# Substitutions in a nanobody against a Brevibacterium head-to-tail stopper

Target, the head-to-tail stopper from Brevibacterium (possibly a single domain of it): MADELELFWVHKTTVRTYEGSGPFGETYAAPVDVPCFIDSTRKLVRDQTGREVVAEATIQGPVTHAAKFTPESLATINGAERTVLTVATHYSGSLGLPDHFEVTTT

Starting nanobody: QVQLVESGGGLVQPGGSLRLSCVASGFTSSIYLNNWFRQAPGKEREFVAGVFSYDGNTYYADSVKGRFTVSRDDAKNTVYLQMNSLKPEDTGVYYCKRLEPPPLYALWGQGTQVTVSS

Structure prediction before any mutation:
Amino acid sequence: MADELELFWVHKTTVRTYEGSGPFGETYAAPVDVPCFIDSTRKLVRDQTGREVVAEATIQGPVTHAAKFTPESLATINGAERTVLTVATHYSGSLGLPDHFEVTTT
Amino acid sequence: QVQLVESGGGLVQPGGSLRLSCVASGFTSSIYLNNWFRQAPGKEREFVAGVFSYDGNTYYADSVKGRFTVSRDDAKNTVYLQMNSLKPEDTGVYYCKRLEPPPLYALWGQGTQVTVSS
């Protein structure tokens, strides 16, 4: 059923999408609230360069919001901004799960 | 890994009752969605009822509302489906399906047969 994963979006994060670096520092988009599931279990992940880093949290949510979470974007967890480390989008098809995003943060 | 085992099916007369059990074993999350589905011969598998552990909300297909009740015993990692006022159209194989985070994944049991017949 399409509604199954939507029940799991019981948390909220505020994301400020990274837009680039300029002469006055880093630029971010306006904050947007995203329904999600937040797991604060630490785990090792591989960043964009293949280096192992420690993620302090994992955020999962509806695929319609996936594009807001690029590496270096800021996601607020418990009132603190965290940096997005890794991004994956799961298009389930053959696995029987609805589509969702998964990101890890500092 | 989580395994799901359904039990409690059987042959019952119309108007009777059965209680199905779905036992999860292995690593399990305290936050889960556990649904019951059924499949009659020649028909597609259909949703029956479910429970979301986070808020305790339960969900029912219109065809079973008022007759079926989902409950759970987290100490035993078990979700129950109490089926009352059974009708011949309730006949089928009943499956439990469990969704757990993270990573989000779905697991199905092997099913238990329920037959409602005179």
């Amino acid at each position: 059923m399409a509604d199954e994963l939507e029940l799991f979006w019981v948390h909220k994060t505020t994301v400020r999408t990274y837009e680039g670096s300029g002469p006055f520092g880093e630029t971010y988009a306006a904050p947007v609230d995203v329904p999600c599931f937040i797991d604060s279990t630490r785990k090792l992940v591989r960043d964009q360069t293949g280096r192992e880093v420690v993620a302090e949290a994992t955020i999962q949510g509806p695929v319609t919001h996936a594009a807001k979470f690029t590496p270096e974007s800021l996601a607020t967890i418990n009132g603190a901004e965290r940096t997005v480390l890794t991004v994956a989008t799961h298009y389930s098809g053959s696995l029987g799960l609805p589509d969702h995003f998964e990101v890890t943060t500092t | 890994q989580v395994q799901l085992v359904e039990s409690g099916g059987g042959l019952v007369q119309p108007g009777g009752s059965l209680r199905l059990s779905c036992v999860a074993s292995g690593f399990t999350s305290s936050i889960y969605l556990n649904n019951w589905f059924r499949q009659a011969p020649g028909k597609e598998r259909e949703f029956v009822a479910g429970v979301f552990s986070y808020d305790g909300n339960t969900y029912y297909a219109d065809s079973v509302k008022g007759r079926f009740t989902v409950s759970r015993d987290d100490a035993k990692n078990t979700v129950y489906l109490q089926m009352n006022s059974l009708k011949p159209e309730d006949t089928g194989v009943y499956y439990c399906k469990r969704l757990e985070p993270p990573p989000l994944y779905a697991l199905w049991g092997q099913g238990t047969q329920v037959t409602v017949s005179s």

The site centred on the target's helical residues Glu4, Leu5, Leu7 and Phe8, flanked by Met1, Trp9 and Val10 in loops and Phe37 and His100 in strands. The nanobody met this largely hydrophobic surface with all three complementarity-determining regions (CDRs), and its Lys97 formed a salt bridge with the target's Glu4.

All structures and binding outcomes here were predicted from modelled interfaces, not measured. Numbering is sequential along each chain rather than by antibody convention. Each candidate was made from, and compared with, the best design so far.

## Phe52Tyr and Pro103Gly

The binder's Phe52, in CDR2, lay against target Leu7, Phe8 and Val10, while Pro103, in CDR3, grazed target Gln60 and Glu102. With Phe52Tyr and Pro103Gly engineered in, the nanobody was predicted to be a far looser partner. No reliable pose emerged, and the pair was dropped. A buried hydroxyl or a floppier loop could have been responsible.

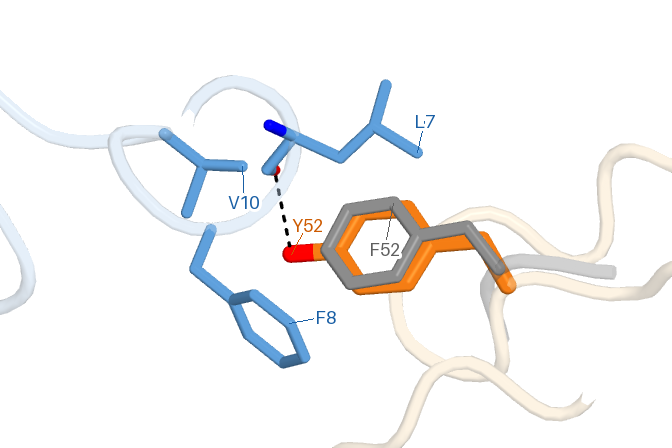
Phe52Tyr beside target Leu7, Phe8 and Val10, with the old side chain gray, the new one orange and target residues blue. Dashes in these pictures mark polar contacts in a single prediction; a bond that most other predictions lack is treated as absent in the text.

## Ile31Leu and Pro101Arg

Binder Ile31 (CDR1) and Pro101 (CDR3) both rested on the target's Phe8 and Phe37. Ile31Leu with Pro101Arg likely made a looser binder, and neither was kept. The complex could not be modelled with confidence. Arginine's charge may have suited this aromatic patch poorly, though its effect was not isolated.

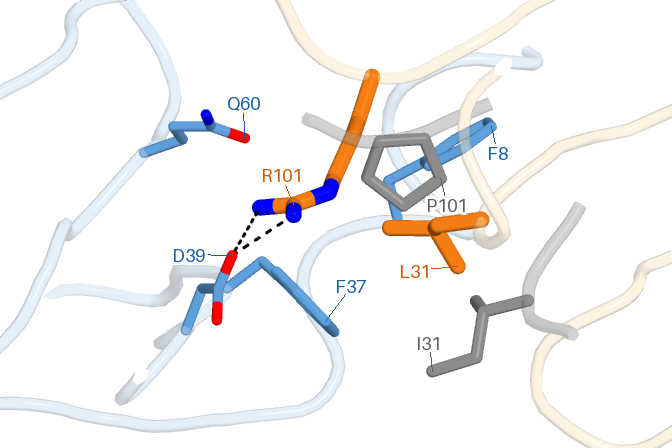
Pro101Arg and Ile31Leu with target Phe8, Phe37, Asp39 and Gln60.

## Leu33Gln

In CDR1, Leu33 packed against target Glu4, Leu7 and Phe8. Leu33Gln was classed as lowering predicted affinity and was discarded. Its pose was uncertain, but a polar amide would plausibly lose hydration here without finding enough hydrogen bonds in return.

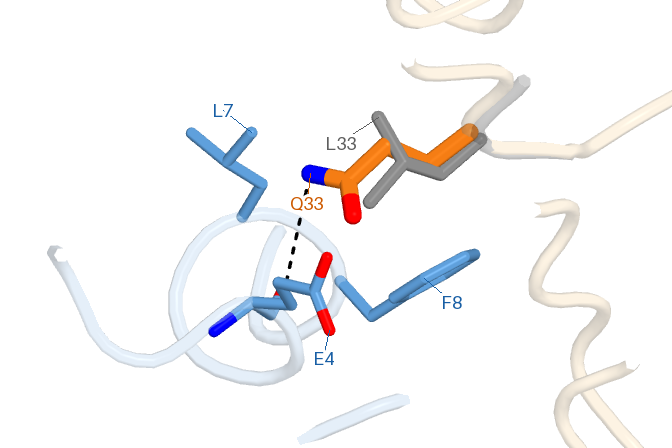
Leu33Gln with target Glu4, Leu7 and Phe8.

## Leu104Phe

The CDR3 residue Leu104 touched target Leu5, Phe8, Trp9 and His100. With Leu104Phe, computed binding came out stronger, making this the best design so far. The ring kept the target's Leu5, Phe8 and Trp9 and reached Phe37 and Gln60 in place of His100, while binder Leu33 picked up target Met1. A broader, flat side chain probably filled this aromatic hollow more completely.

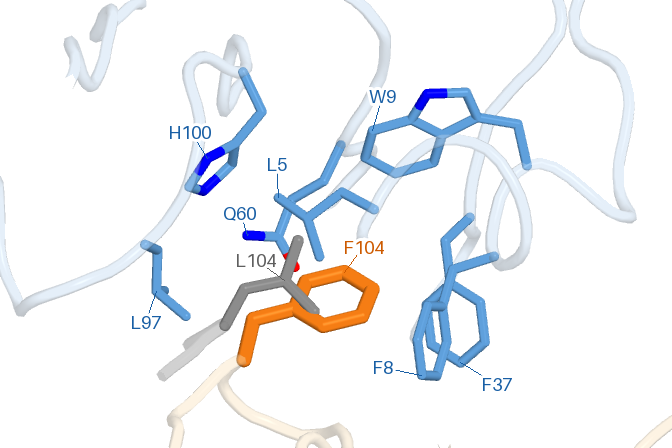
Leu104Phe among target Leu5, Phe8, Trp9, Phe37, Gln60 and His100.

## Asn35Ser and Leu99Pro

Binder Asn35 (CDR1) hydrogen-bonded to target Glu4, and Leu99 (CDR3) packed on target Glu4, Leu5 and Phe8. Given Asn35Ser and Leu99Pro, the nanobody was expected to be a much looser partner, so both were abandoned. There was no dependable pose. Serine may have been too short to reach the carboxylate, or proline may have distorted CDR3.

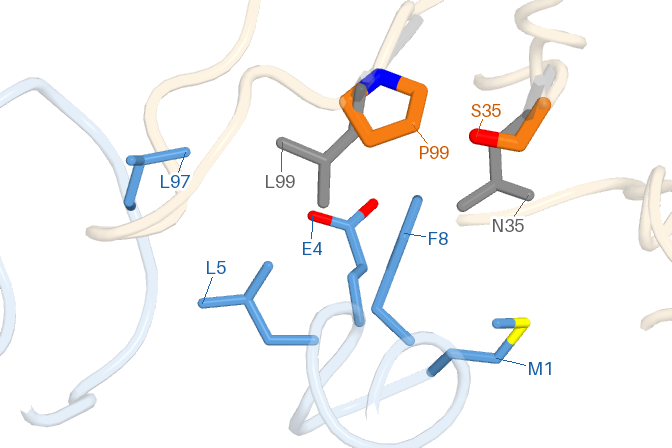
Leu99Pro and Asn35Ser, laid onto the earlier design's pose, near target Glu4, Leu5 and Phe8.

## Glu100Ser and Pro103Thr

In the binder's CDR3, Glu100 brushed target Phe8, and Pro103 now had no steady contact. Glu100Ser with Pro103Thr likely made a tighter binder, and both were carried forward.

Ser100 still only brushed Phe8, and Thr103 grazed target Pro98 and His100. The backbone of binder Pro102 gained a hydrogen bond to target Gln60, although Pro102 lost target Asp39, and binder Phe47 and Leu99 lost target Met1 and Leu5, respectively. The loop may have settled more favorably, or shedding a negative charge may have helped against an acidic target. Neither substitution could be credited alone.

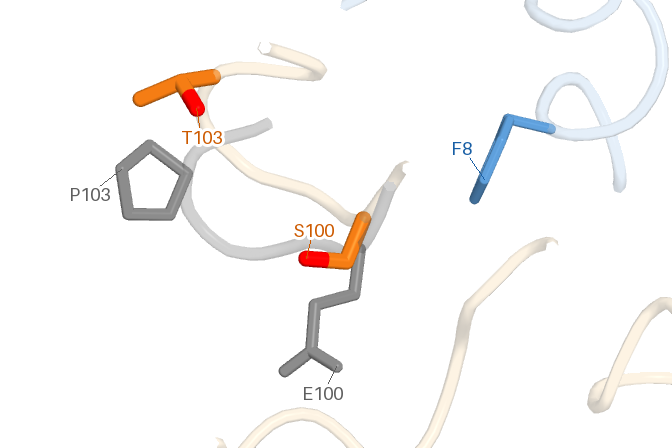
Glu100Ser and Pro103Thr with target Phe8.

## Asn35Lys

The binder's Asn35 donated a hydrogen bond to target Glu4. Asn35Lys was classed as preserving predicted affinity and was not adopted. Lysine packed against Glu4 and formed a salt bridge with it, while binder Tyr59 lost target Leu7. With binder Lys97 already serving that carboxylate, another positive charge perhaps added little.

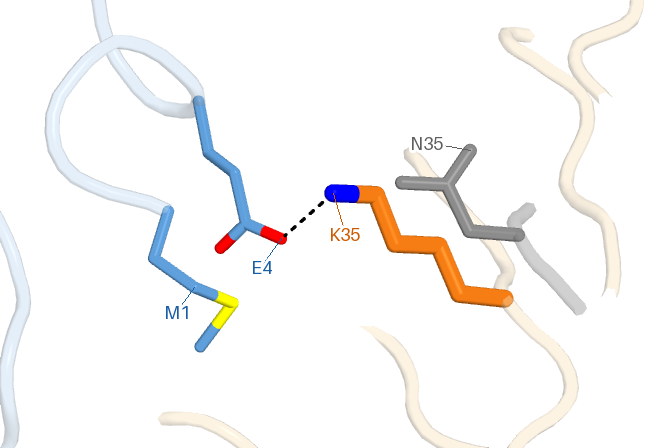
Asn35Lys with target Met1 and Glu4.

## Asn34Met

Asn34, in CDR1, made no lasting contact with the target. With Asn34Met, computed binding came out about equal, and asparagine stayed. Methionine made no steady contact either, which probably explained the indifference.

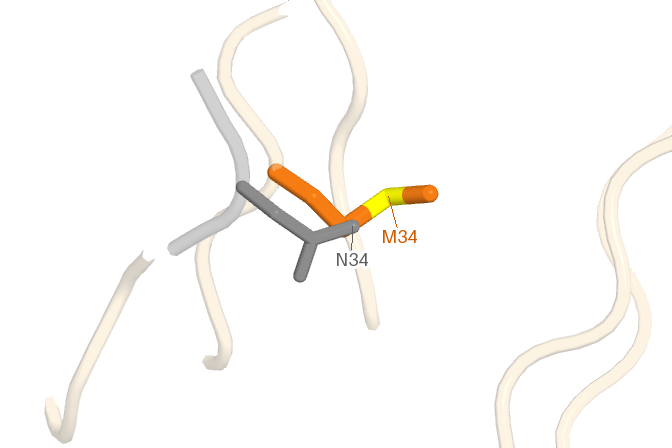
Asn34Met, with no target residue close enough to be drawn.

## Leu99Val

Binder Leu99 now lay against target Glu4 and Phe8. Carrying Leu99Val, the nanobody was predicted to be an essentially unchanged partner, so leucine was retained. Valine held Phe8 but not Glu4, and the binder's framework Phe47 regained target Met1. A shorter hydrophobic side chain apparently sufficed.

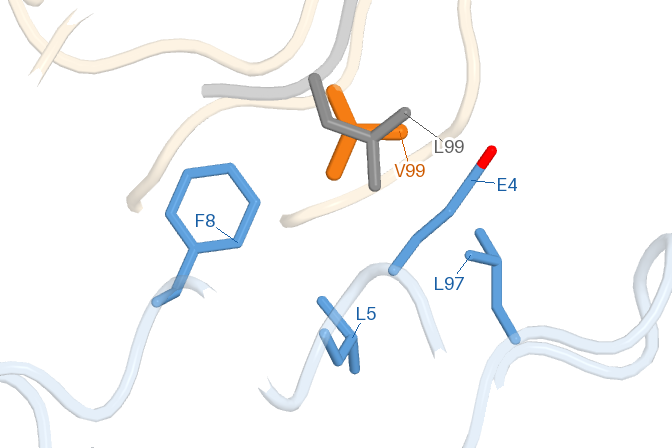
Leu99Val with target Glu4, Leu5, Phe8 and Leu97.

## Tyr54Ile

In CDR2, Tyr54 packed on target Val10. Tyr54Ile likely left binding neither tighter nor looser and was not taken up. Isoleucine only skimmed Val10, suggesting that close aromatic packing was dispensable at this edge.

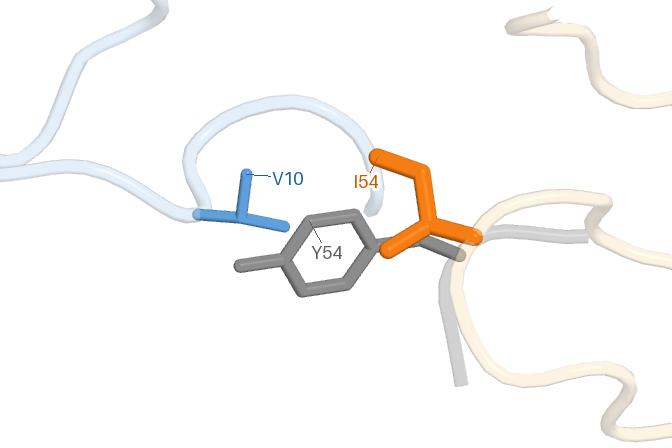
Tyr54Ile beside target Val10.

## Tyr59Thr and Ser100Phe

Binder Tyr59 (CDR2) rested on target Leu7, and Ser100 grazed target Phe8. Tyr59Thr with Ser100Phe was classed as lowering predicted affinity, and the pair was set aside.

Thr59 kept Leu7, but Phe100 found no steady partner. Binder Leu33 exchanged target Glu4 for Leu5, Tyr54 hydrogen-bonded to target His11, and Leu99 reached target Pro98, while Ile31 lost target Phe8 and Phe37. That lost packing may have outweighed the gains, though either substitution could have caused the shift.

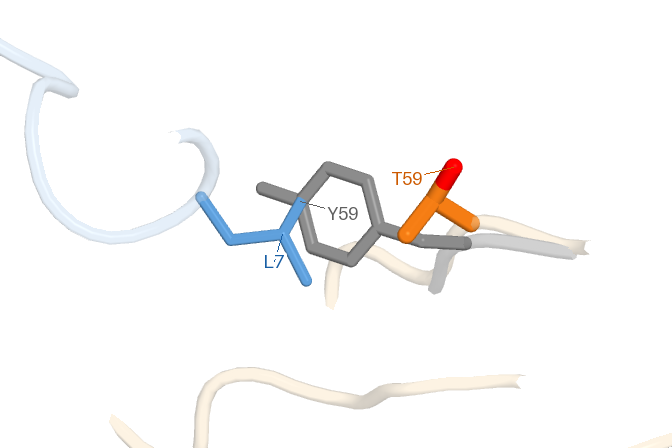
Tyr59Thr beside target Leu7, with the old binder laid onto the new pose.

## Ile31Trp

The binder's Ile31 bridged target Phe8 and Phe37. With Ile31Trp, computed binding came out weaker, and isoleucine stayed. Tryptophan touched only Phe37, probably because its large, rigid ring could not nestle against both phenylalanines.

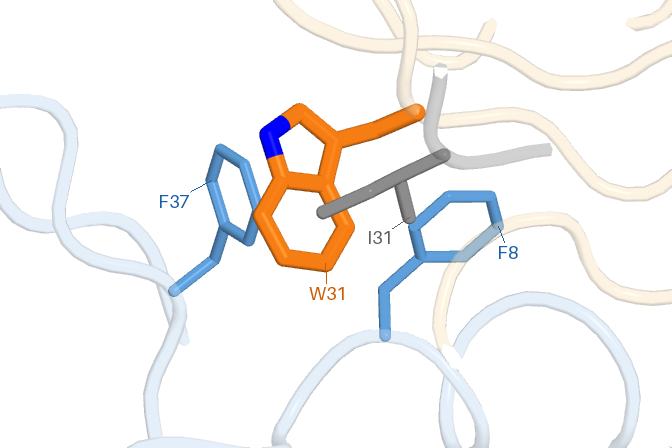
Ile31Trp with target Phe8 and Phe37.

## Leu33Ile and Tyr54Ser

Binder Leu33 contacted target Glu4, Leu7 and Phe8, and Tyr54 covered target Val10. With Leu33Ile and Tyr54Ser built in, the nanobody was predicted to be a far looser partner, and neither was kept.

Ile33 retained leucine's partners, Ser54 had no steady contact, and binder Phe47 gained target Met1. Since Tyr54Ile had loosened the Val10 contact without penalty, the contacts did not readily explain so large a drop. Altered branching at position 33, or a small polar residue at 54, may have contributed.

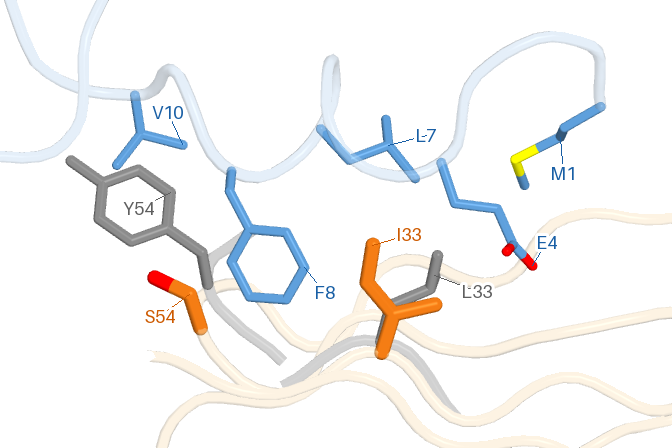
Leu33Ile and Tyr54Ser with target Glu4, Leu7, Phe8 and Val10.

## Phe52Pro

The ring of binder Phe52 spanned target Leu7, Phe8 and Val10. Phe52Pro likely made a much looser binder and was rejected. Proline held none of these contacts, and binder Ile31 and Pro101 lost target Phe8 and Phe37, respectively. Binder Tyr54 gained packing on target Phe8 and a hydrogen bond to the Leu7 backbone, apparently too little to replace a central hydrophobic anchor.

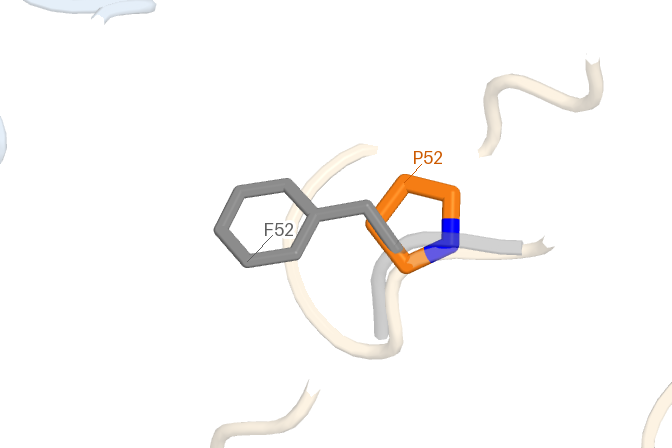
Phe52Pro, with the old binder laid onto the new pose and no target residue close enough to be drawn.

## Pro101Ala

Binder Pro101 sat against target Phe8 and Phe37. Pro101Ala was classed as preserving predicted affinity, and proline remained. Alanine kept both contacts, and binder Pro102 regained target Asp39. A small nonpolar group seemed to be enough, even without proline's rigidity.

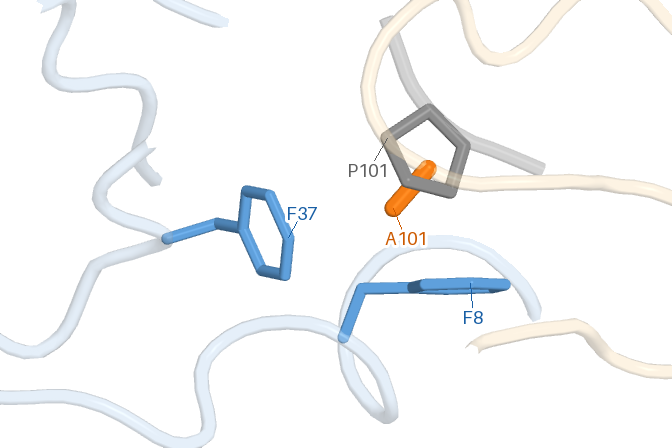
Pro101Ala with target Phe8 and Phe37.

## Leu33Phe

The binder's Leu33 fitted against target Glu4, Leu7 and Phe8. With Leu33Phe, computed binding came out weaker, so leucine stayed. Phenylalanine touched the same residues, leaving the loss unexplained by contacts alone. Its bulk may have crowded a space better shaped for leucine.

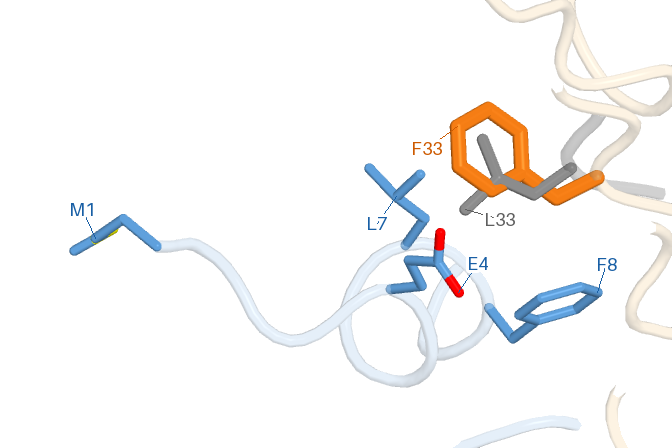
Leu33Phe with target Met1, Glu4, Leu7 and Phe8.

## Phe52Ile and Pro101Val

Binder Phe52 covered target Leu7, Phe8 and Val10, and Pro101 met target Phe8 and Phe37. Bearing Phe52Ile and Pro101Val, the nanobody was expected to be a much looser partner, and both were dropped. Val101 preserved its contacts, whereas Ile52 reached only Leu7. Losing the ring was a plausible cause, consistent with Phe52Pro, although valine was never tested alone.

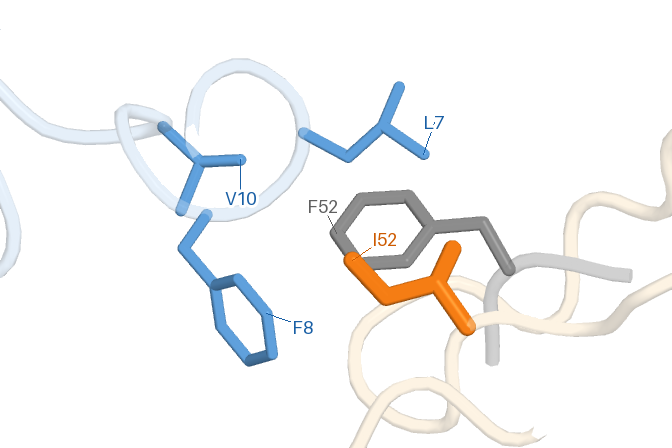
Phe52Ile with target Leu7, Phe8 and Val10.

## Ala106His

Ala106, in CDR3, had no steady contact with the target. Ala106His likely made a tighter binder and was kept. Histidine packed on the target's loop residue Ser92, and their backbones formed a hydrogen bond. Binder Tyr105 also met Ser92, and Phe47 regained target Met1. The substitution seemed to extend the interface onto a neighbouring loop.

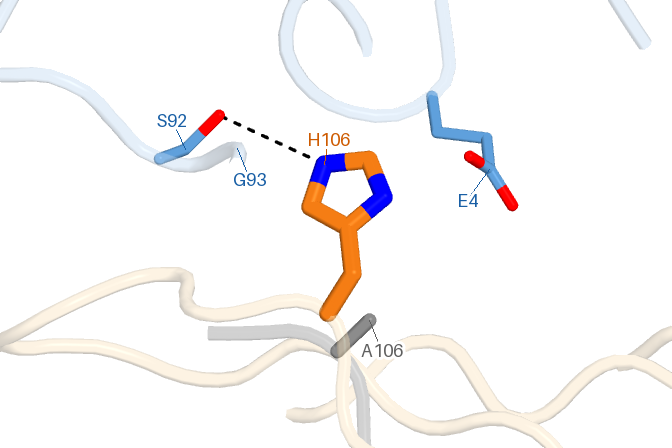
Ala106His with target Glu4, Ser92 and Gly93.

## The resulting design

The best design overall carried Glu100Ser, Pro103Thr, Leu104Phe and Ala106His, all in CDR3. It was predicted to bind far better than the starting nanobody, with a confidently modelled interface.

Final sequence: QVQLVESGGGLVQPGGSLRLSCVASGFTSSIYLNNWFRQAPGKEREFVAGVFSYDGNTYYADSVKGRFTVSRDDAKNTVYLQMNSLKPEDTGVYYCKRLSPPTFYHLWGQGTQVTVSS

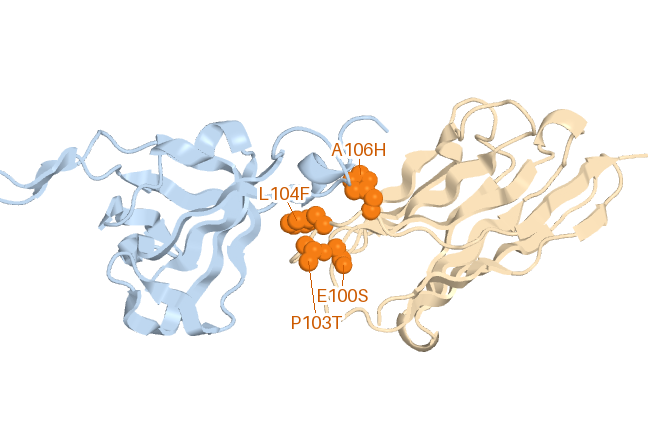
The whole final complex, with the target pale blue, the binder pale orange and side chains that differ from the start as orange spheres.

## What this target wants from a binder

The predictions favored closely fitted hydrophobic packing around the target's Phe8 and its neighbours Leu7 and Phe37. On the binder, this meant isoleucine at 31, leucine at 33 and phenylalanine at 52 and 104, with leucine or valine at 99 and proline or alanine at 101. The target's Glu4 was served by a salt bridge from binder Lys97, which was never varied, and by asparagine or lysine at 35.

At the margins, the models favored serine at binder position 100 together with threonine at 103, accompanied by a backbone hydrogen bond from Pro102 to target Gln60. They also favored histidine at 106, against target Ser92. Methionine at 34 and isoleucine at 54 were tolerated without gain.

The predictions argued against removing the binder's ring at 52, placing glutamine or phenylalanine at 33, or putting tryptophan at 31. Proline at 99 and arginine at 101 were suspect, but appeared only in pairs. Added bulk was favored at 104, where there seemed to be room for it, and disfavored in the already snug packing of CDR1.